Biochemist: What are the two sequences?

Structural biologist: The target is the transport protein RbsD/FucU, possibly just one domain of it: MLSGVPASISPELLKVLHEMGHGDTLVIGDANFPAASIAAEKNHINIRCDGHRATDMLDAILQLMPLDGFVEKPVTIMDKMEMHRDLECPVWDEFTDIVAKHDERGADAVGFLDRFAFYDAAKDAYAVVSTSETAFYACIMIQKGCL

The starting design is a 94-residue minibinder: GRKLSPEERERRRRERERLEAQKRKLEKEFEEYFEQRAALREERERIEKSGMSEEEKRAAIAAIKEQERELMGAEYNILSQLAAIDYLLKELEQ

Predicted structure:
Amino acid sequence: MLSGVPASISPELLKVLHEMGHGDTLVIGDANFPAASIAAEKNHINIRCDGHRATDMLDAILQLMPLDGFVEKPVTIMDKMEMHRDLECPVWDEFTDIVAKHDERGADAVGFLDRFAFYDAAKDAYAVVSTSETAFYACIMIQKGCL
Amino acid sequence: GRKLSPEERERRRRERERLEAQKRKLEKEFEEYFEQRAALREERERIEKSGMSEEEKRAAIAAIKEQERELMGAEYNILSQLAAIDYLLKELEQ
């Protein structure tokens, strides 16, 4: 274990976070996020964080990686499909609270994309972190800022 | 890029067929789960209107709600897979 590095951050994930450049994005997917199905042809990096919640990984990552200050919404949550418009997603509040803990913009840093737009954006991400998160609609994308 | 080789056109055709077959299978599975959940909803409503004590109603309804949540999770998983398939089918048209 390294001092100052959360225990949930594997050596492989740490390498990814270090190598990402300003403006690169990272996706943290819930248990249902189809990383392989959506991104396989683009040879994207997938870091498996089995047994972890998406919220735990977000908090750990944001301890090490700053959010982009040059865009208004460096954090993007995948929005609900119309058929699920009335579904409560309490994990979204957890994500927003975590962002506010690490970035003074708080909820103002958080935006939404519909599912297909989120998948399109995910194809361009530097890496995807796969988690065992079972909460509904717990997929989030973050954009790295300046070191 | 729409100038695909015959081999690439054939690969895309096979992948489309595979995805469409998987889609039909998943749609059938979704309907089965949806029907089961609808049946549980009807049973929950019958219990609410029954002559059971309030304690008995609460216990029986709690058990049914747990089953409904499990089915909702299965439905959500299928819908997520269907959305991914629809996305991939759209990509093959480009």
């Amino acid at each position: 274990m390294l001092s100052g590095v959360p225990a949930s951050i594997s050596p492989e994930l740490l390498k990814v976070l270090h190598e990402m450049g300003h403006g690169d994005t990272l996706v943290i997917g819930d248990a249902n996020f189809p990383a392989a199905s959506i991104a396989a042809e683009k040879n994207h990096i997938n870091i498996r964080c089995d047994g972890h919640r998406a919220t735990d990984m977000l908090d750990a990552i944001l301890q090490l990686m700053p959010l982009d200050g040059f865009v208004e919404k460096p954090v993007t949550i995948m929005d609900k499909m119309e058929m699920h418009r009335d579904l409560e997603c309490p994990v979204w509040d957890e994500f927003t609270d975590i962002v506010a803990k690490h970035d003074e913009r708080g909820a103002d840093a958080v935006g939404f994309l519909d599912r297909f737009a989120f998948y399109d954006a995910a194809k361009d991400a530097y890496a995807v972190v796969s988690t065992s998160e079972t909460a509904f609609y717990a997929c989030i994308m973050i954009q790295k800022g300046c070191l | 890029g729409r100038k695909l080789s015959p081999e690439e056109r054939e690969r895309r055709r096979r992948e489309r067929e595979r995805l469409e077959a998987q889609k039909r299978k998943l749609e059938k599975e979704f309907e089965e789960y949806f029907e089961q959940r609808a049946a549980l909803r009807e049973e929950r409503e019958r219990i609410e209107k029954s002559g059971m004590s309030e304690e008995e109603k609460r216990a029986a309804i709690a058990a049914i709600k747990e089953q409904e949540r499990e089915l909702m999770g299965a439905e959500y998983n299928i819908l997520s897979q269907l959305a991914a398939i629809d996305y991939l089918l759209k990509e093959l048209e480009q």

Biochemist: What is the site like?

Structural biologist: The target offers loops carrying D30, N32, P34, M83, H84, F136 and Y137, alongside helical residues including S37, I38, E41, R115, Y119 and K123. The binder lays its second helix across them. All structures and outcomes here are computed, so they are plausible but untested.

Biochemist: The first trial is Y to W at position 76 of that helix. What happens?

Structural biologist: The modelled interface deteriorates sharply. Binder Y76 rests against target N32, F136 and Y137 and hydrogen-bonds to the Y137 backbone. Tryptophan yields no reliable pose, perhaps because it is bulkier and lacks the hydroxyl.

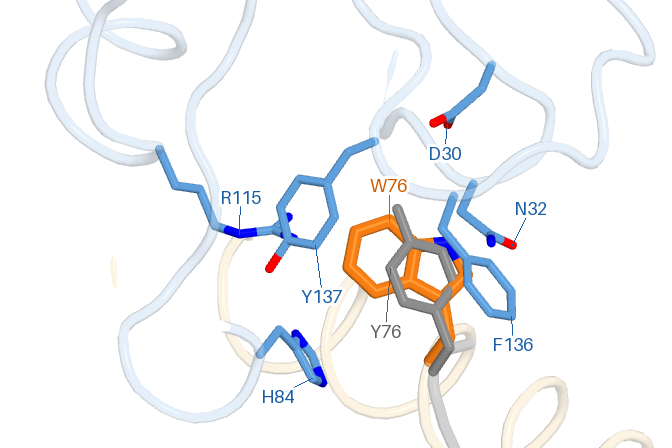
Binder Y76W near target N32, F136 and Y137, with the old side chain gray, the new one orange and target residues blue. These views use one predicted model apiece and draw its polar contacts as dashes; the discussion ignores those that don't recur across predictions.

Biochemist: What about L to M at position 79 with L to N at position 88?

Structural biologist: Predicted affinity is far lower. The leucines lie against target M83 and S37 respectively, and the mutant cannot be placed with confidence. Lost nonpolar packing may matter, but neither mutation can be blamed individually.

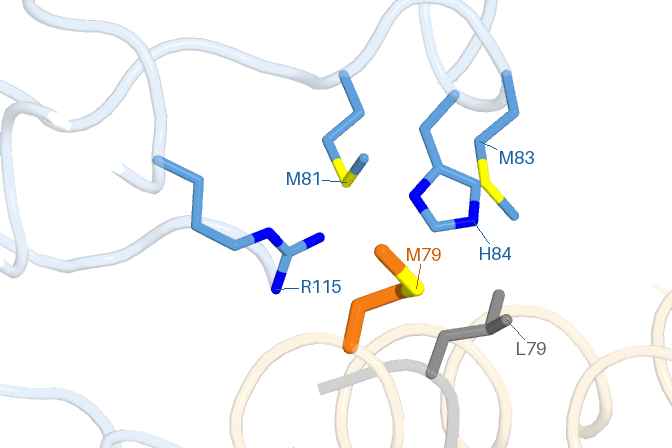
Binder L79M beside target M81, M83, H84 and R115.

Biochemist: And A to E at position 84?

Structural biologist: That is predicted to be harmless, with no real gain. Alanine touches target P34, whereas glutamate hydrogen-bonds to target S37. The binder shifts, bringing its first helix against target M83 and D86 but losing the bond from Y76 to target Y137. These changes may cancel, and the starting sequence remains the working design.

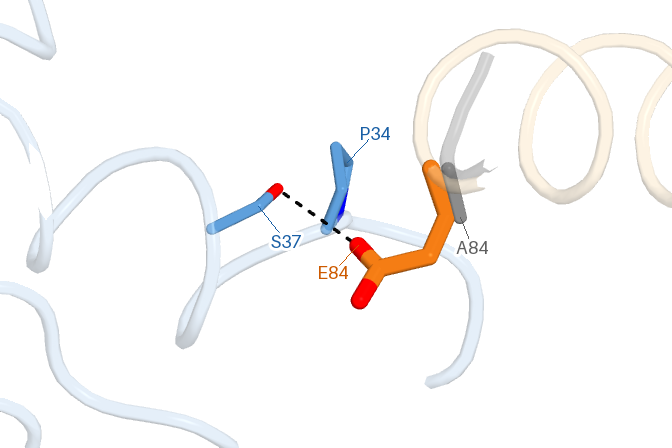
Binder A84E near target P34 and S37, with the old binder laid onto the new pose.

Biochemist: How does Y to L at position 76 fare?

Structural biologist: It is predicted to be harmful, and no dependable pose emerges. Leucine has neither a ring to set against target F136 and Y137 nor a hydroxyl. With both larger and smaller replacements losing, I infer that tyrosine's particular shape and polar tip matter.

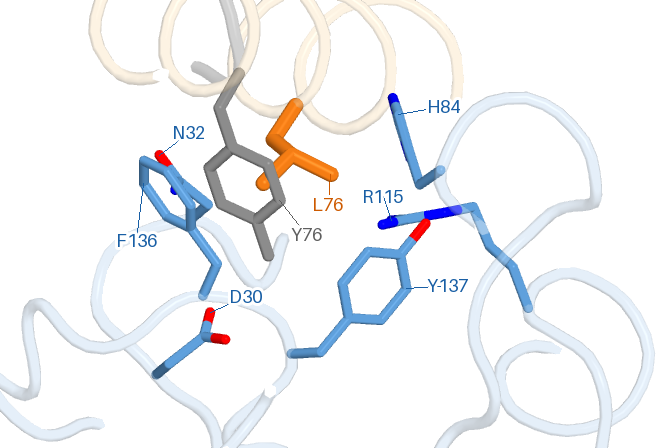
Binder Y76L among target D30, N32, F136 and Y137.

Biochemist: What does E to D at position 91 do?

Structural biologist: Predicted affinity is about level, so the working design stands. Both acids form a salt bridge with target K123. The shorter one merely swaps a like-charged neighbour, target D120, for another, E41.

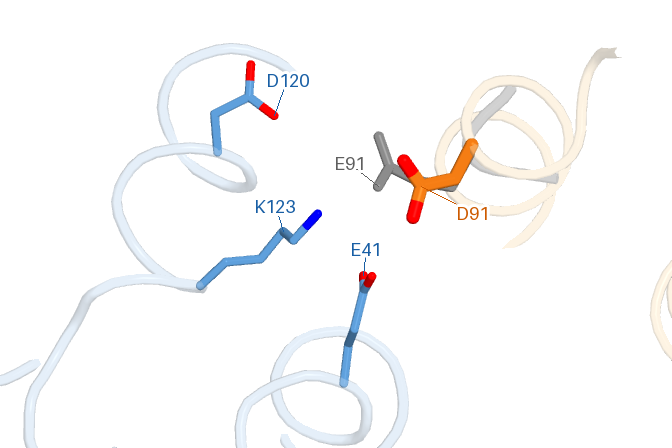
Binder E91D with target E41, D120 and K123.

Biochemist: Suppose we combine S to K at position 80 with L to N at position 88?

Structural biologist: The pair is predicted to be very harmful, leaving the pose uncertain. Binder S80 only grazes target N32, R115 and Y119, so lysine might crowd them or be repelled by R115. Replacing the leucine against target S37 is common to both double mutants, which makes it suspect without isolating it.

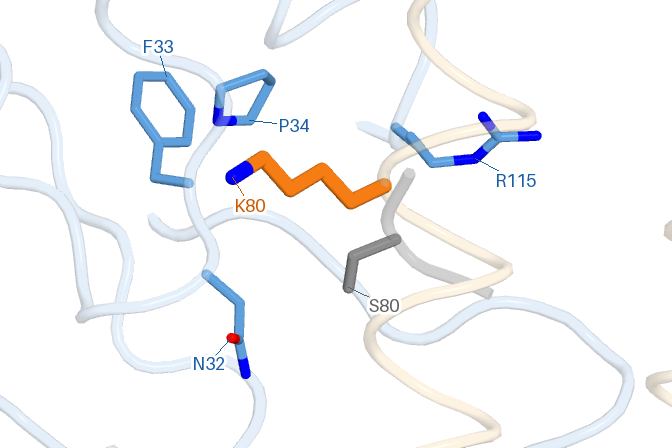
Binder S80K near target N32, P34 and R115.

Biochemist: What about A to S at position 84?

Structural biologist: The modelled interface deteriorates. Alanine's methyl sits on target P34, while serine gives no trustworthy pose. Polarity alone is a poor explanation, since glutamate is tolerated here.

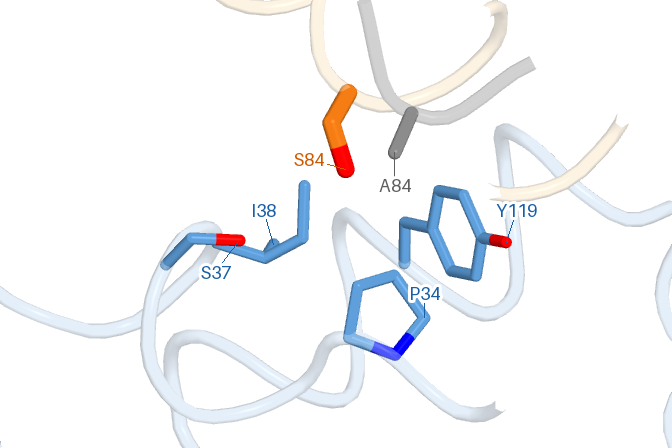
Binder A84S facing target P34, S37, I38 and Y119.

Biochemist: And N to R at position 77?

Structural biologist: This mutation is predicted to be helpful and enters the working design. Asparagine hydrogen-bonds to target N32, which arginine only brushes. Meanwhile, binder Y76 gains a hydrogen bond to target D30. The benefit may therefore be indirect, through a better-seated tyrosine.

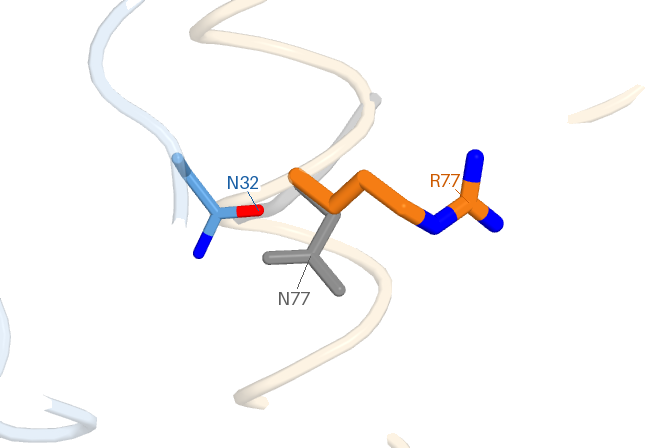
Binder N77R beside target N32.

Biochemist: With that in place, what does A to G at position 84 do?

Structural biologist: Predicted affinity is higher, and glycine is carried forward. With the methyl gone from target P34, the binder shifts. Its F30 and F34, on the first helix, meet target M83, and its M72 moves from target F136 to H84, while contacts with target R115 and F116 are lost. Glycine usually destabilises helices, but here it may permit a better overall fit. Size alone cannot explain this position, given glutamate and serine.

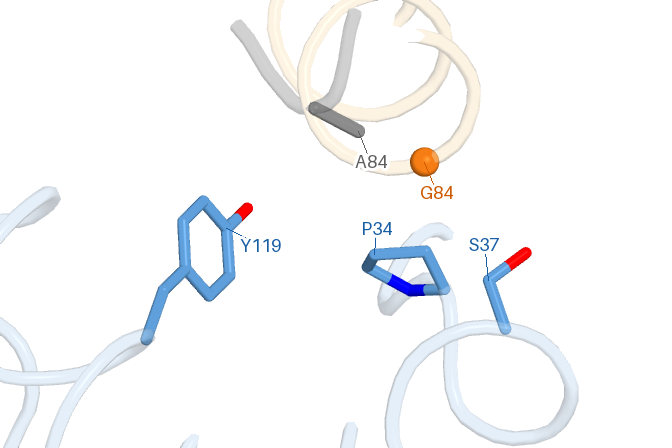
Binder A84G opposite target P34, S37 and Y119.

Biochemist: How about R to V at position 69?

Structural biologist: The modelled interface is essentially unchanged, and the mutation is not kept. Either side chain only skims target L87 and F136, so this position seems peripheral.

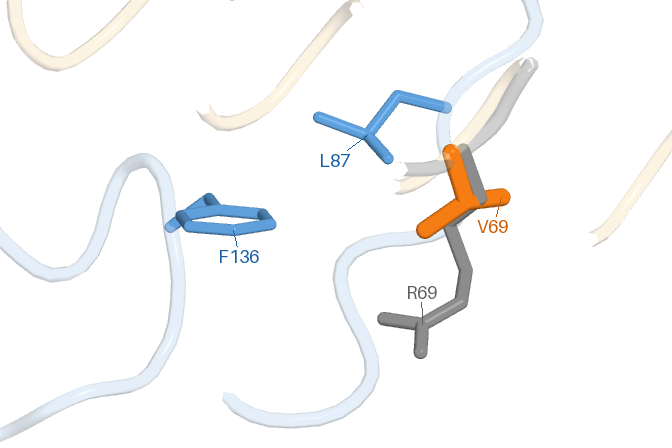
Binder R69V near target L87 and F136.

Biochemist: Next is R to M at position 37 with M to D at position 72.

Structural biologist: Together they are predicted to be harmful. Binder R37, on the first helix, hydrogen-bonds to the target M83 backbone, whereas methionine finds no lasting partner. Binder M72 nestles against target H84 and L87, whereas aspartate scarcely reaches target F136. The pose moves, and binder F30 and F34 leave target M83. Either mutation could loosen the grip on that loop.

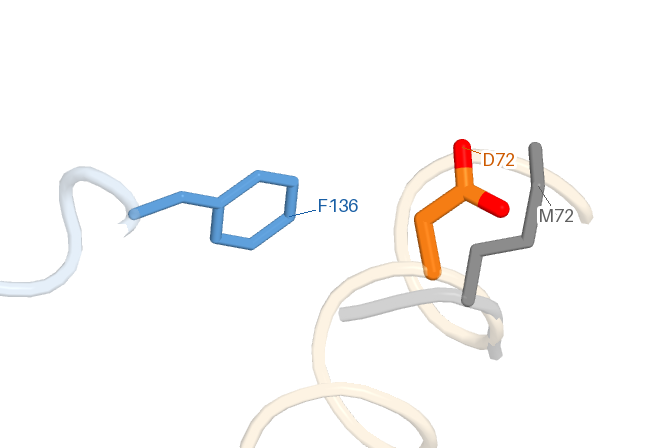
Binder M72D near target F136, with the old binder laid onto the new pose.

Biochemist: And M to F at position 72, alone?

Structural biologist: Predicted affinity is lower. Phenylalanine keeps methionine's contacts with target H84 and L87 and adds F136 and Y137, so the contacts do not explain the loss. Possibly a flexible chain fits between these loops better than a rigid ring.

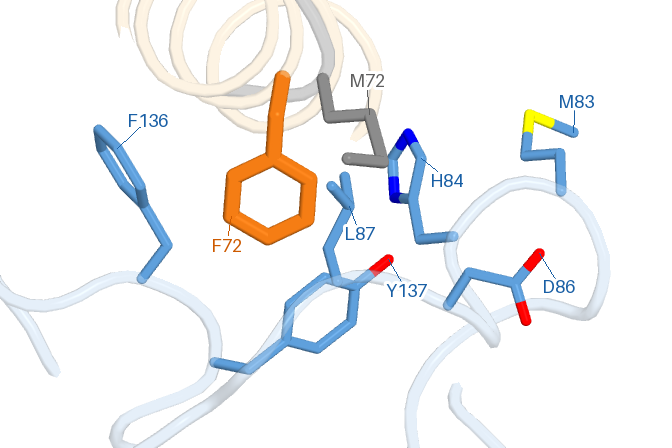
Binder M72F among target H84, L87, F136 and Y137.

Biochemist: What about Y to F at position 87 with E to A at position 91?

Structural biologist: The modelled interface improves, and both join the working design. Phenylalanine retains tyrosine's contacts with target I38, E41, Y119 and K123 and also reaches P34 and S37. Binder E91 by now hardly touches target E41, whereas alanine settles against it, as does binder K90. Dropping the hydroxyl may seat the ring better, and removing the acid may ease repulsion, but their contributions cannot be separated.

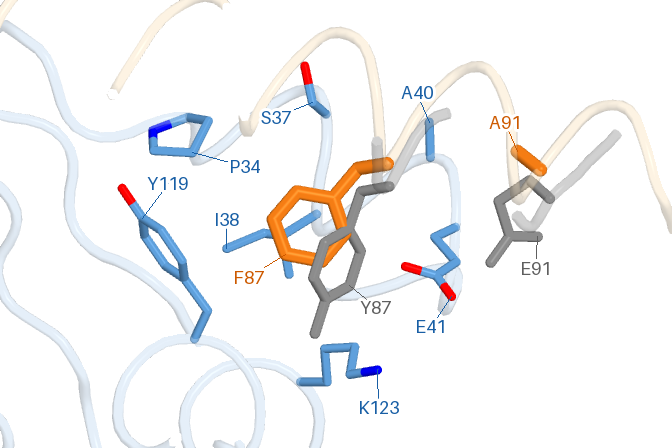
Binder Y87F and E91A with target P34, S37, I38, E41, Y119 and K123.

Biochemist: Then S to Q at position 80 with K to N at position 90?

Structural biologist: They are predicted to be harmless but no better, and are not adopted. Glutamine keeps serine's contact with target N32 and adds a hydrogen bond to target Y119. Asparagine stays against target E41 and hydrogen-bonds to it, but gives up lysine's complementary charge.

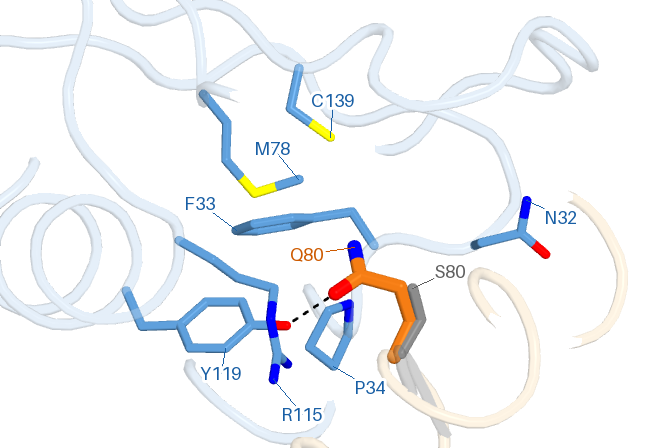
Binder S80Q near target N32, P34, R115 and Y119.

Biochemist: What does E to S at position 75 do?

Structural biologist: The modelled interface deteriorates. Both residues hydrogen-bond to target H84, and the binder's first helix even gains contacts with target M83 and D86, so the contacts leave this unexplained. Glutamate's charge or greater helix preference may matter.

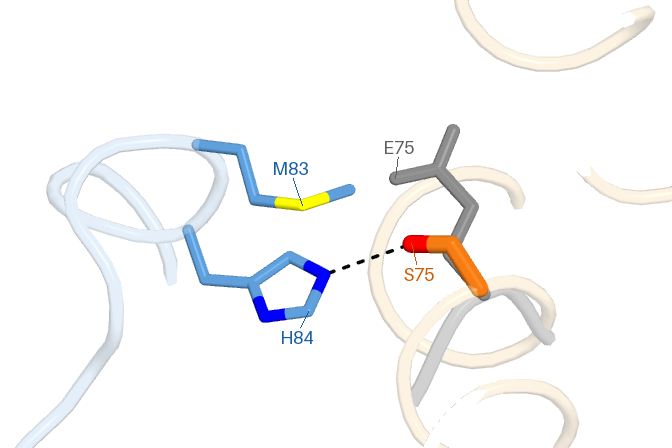
Binder E75S beside target M83 and H84.

Biochemist: And S to Q at position 80 by itself?

Structural biologist: Predicted affinity hardly moves, so serine stays. Glutamine again touches target N32 and bonds to Y119. That bond may only repay the cost of immobilising a longer side chain and stripping its water.

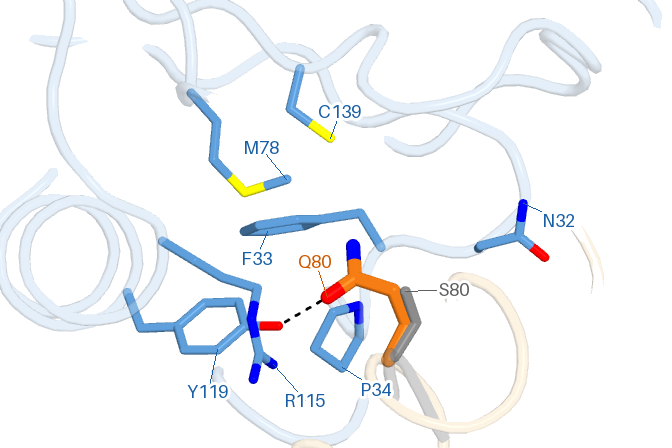
Binder S80Q with target N32, M78 and Y119.

Biochemist: What if L to M at position 79 accompanies S to Q at position 80?

Structural biologist: The combination is predicted to be harmless, without advancing the working design. Leucine touches target M83 and bonds through its backbone to target R115; methionine instead lies against target M81, H84 and R115. Glutamine touches target N32 and P34 and bonds to Y119. Methionine's acceptability here adds suspicion to the earlier asparagine at position 88, although the background differs.

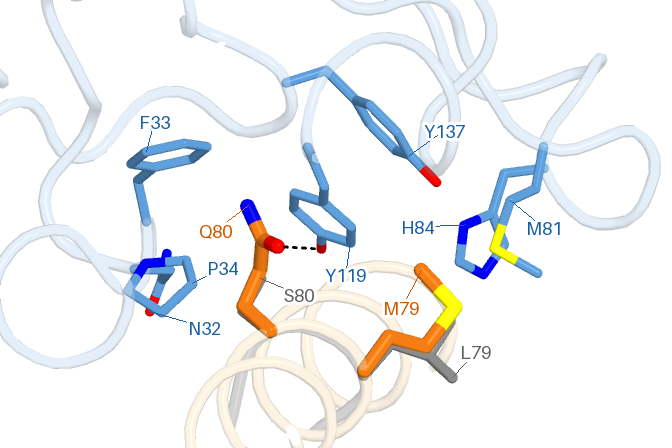
Binder L79M and S80Q near target N32, P34, M81, H84 and Y119.

Biochemist: Which design is best overall?

Structural biologist: The one with N to R at position 77, A to G at 84, Y to F at 87 and E to A at 91. Its interface is confidently modelled, and its predicted affinity is far higher than at the start: GRKLSPEERERRRRERERLEAQKRKLEKEFEEYFEQRAALREERERIEKSGMSEEEKRAAIAAIKEQERELMGAEYRILSQLAGIDFLLKALEQ

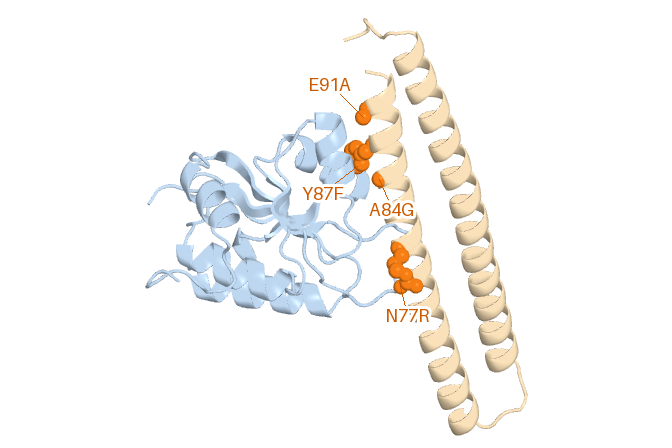
The final complex, with the target pale blue, the binder pale orange and side chains that differ from the start as orange spheres.

Biochemist: So what does this target want from a binder?

Structural biologist: The predictions favor tyrosine at binder position 76, packed among target N32, M78, F136 and Y137 and bonded to D30, with arginine beside it at 77. They favor glycine at 84, whose backbone bonds to target S37. Phenylalanine at 87, between target I38 and Y119, does well paired with alanine at 91 against target E41.

The target's loop around M83 and H84 is held by binder F30, F34 and L79, a hydrogen-bonding R37, a flexible M72 and an acidic E75. Binder positions 69, 79, 80 and 90 tolerate some change.

The predictions argue against tryptophan or leucine at 76, serine at 75 or 84, and phenylalanine at 72. Asparagine at 88, lysine at 80, methionine at 37 and aspartate at 72 deserve caution, though each appears only in a pair. Extra contacts alone do not reliably raise predicted affinity.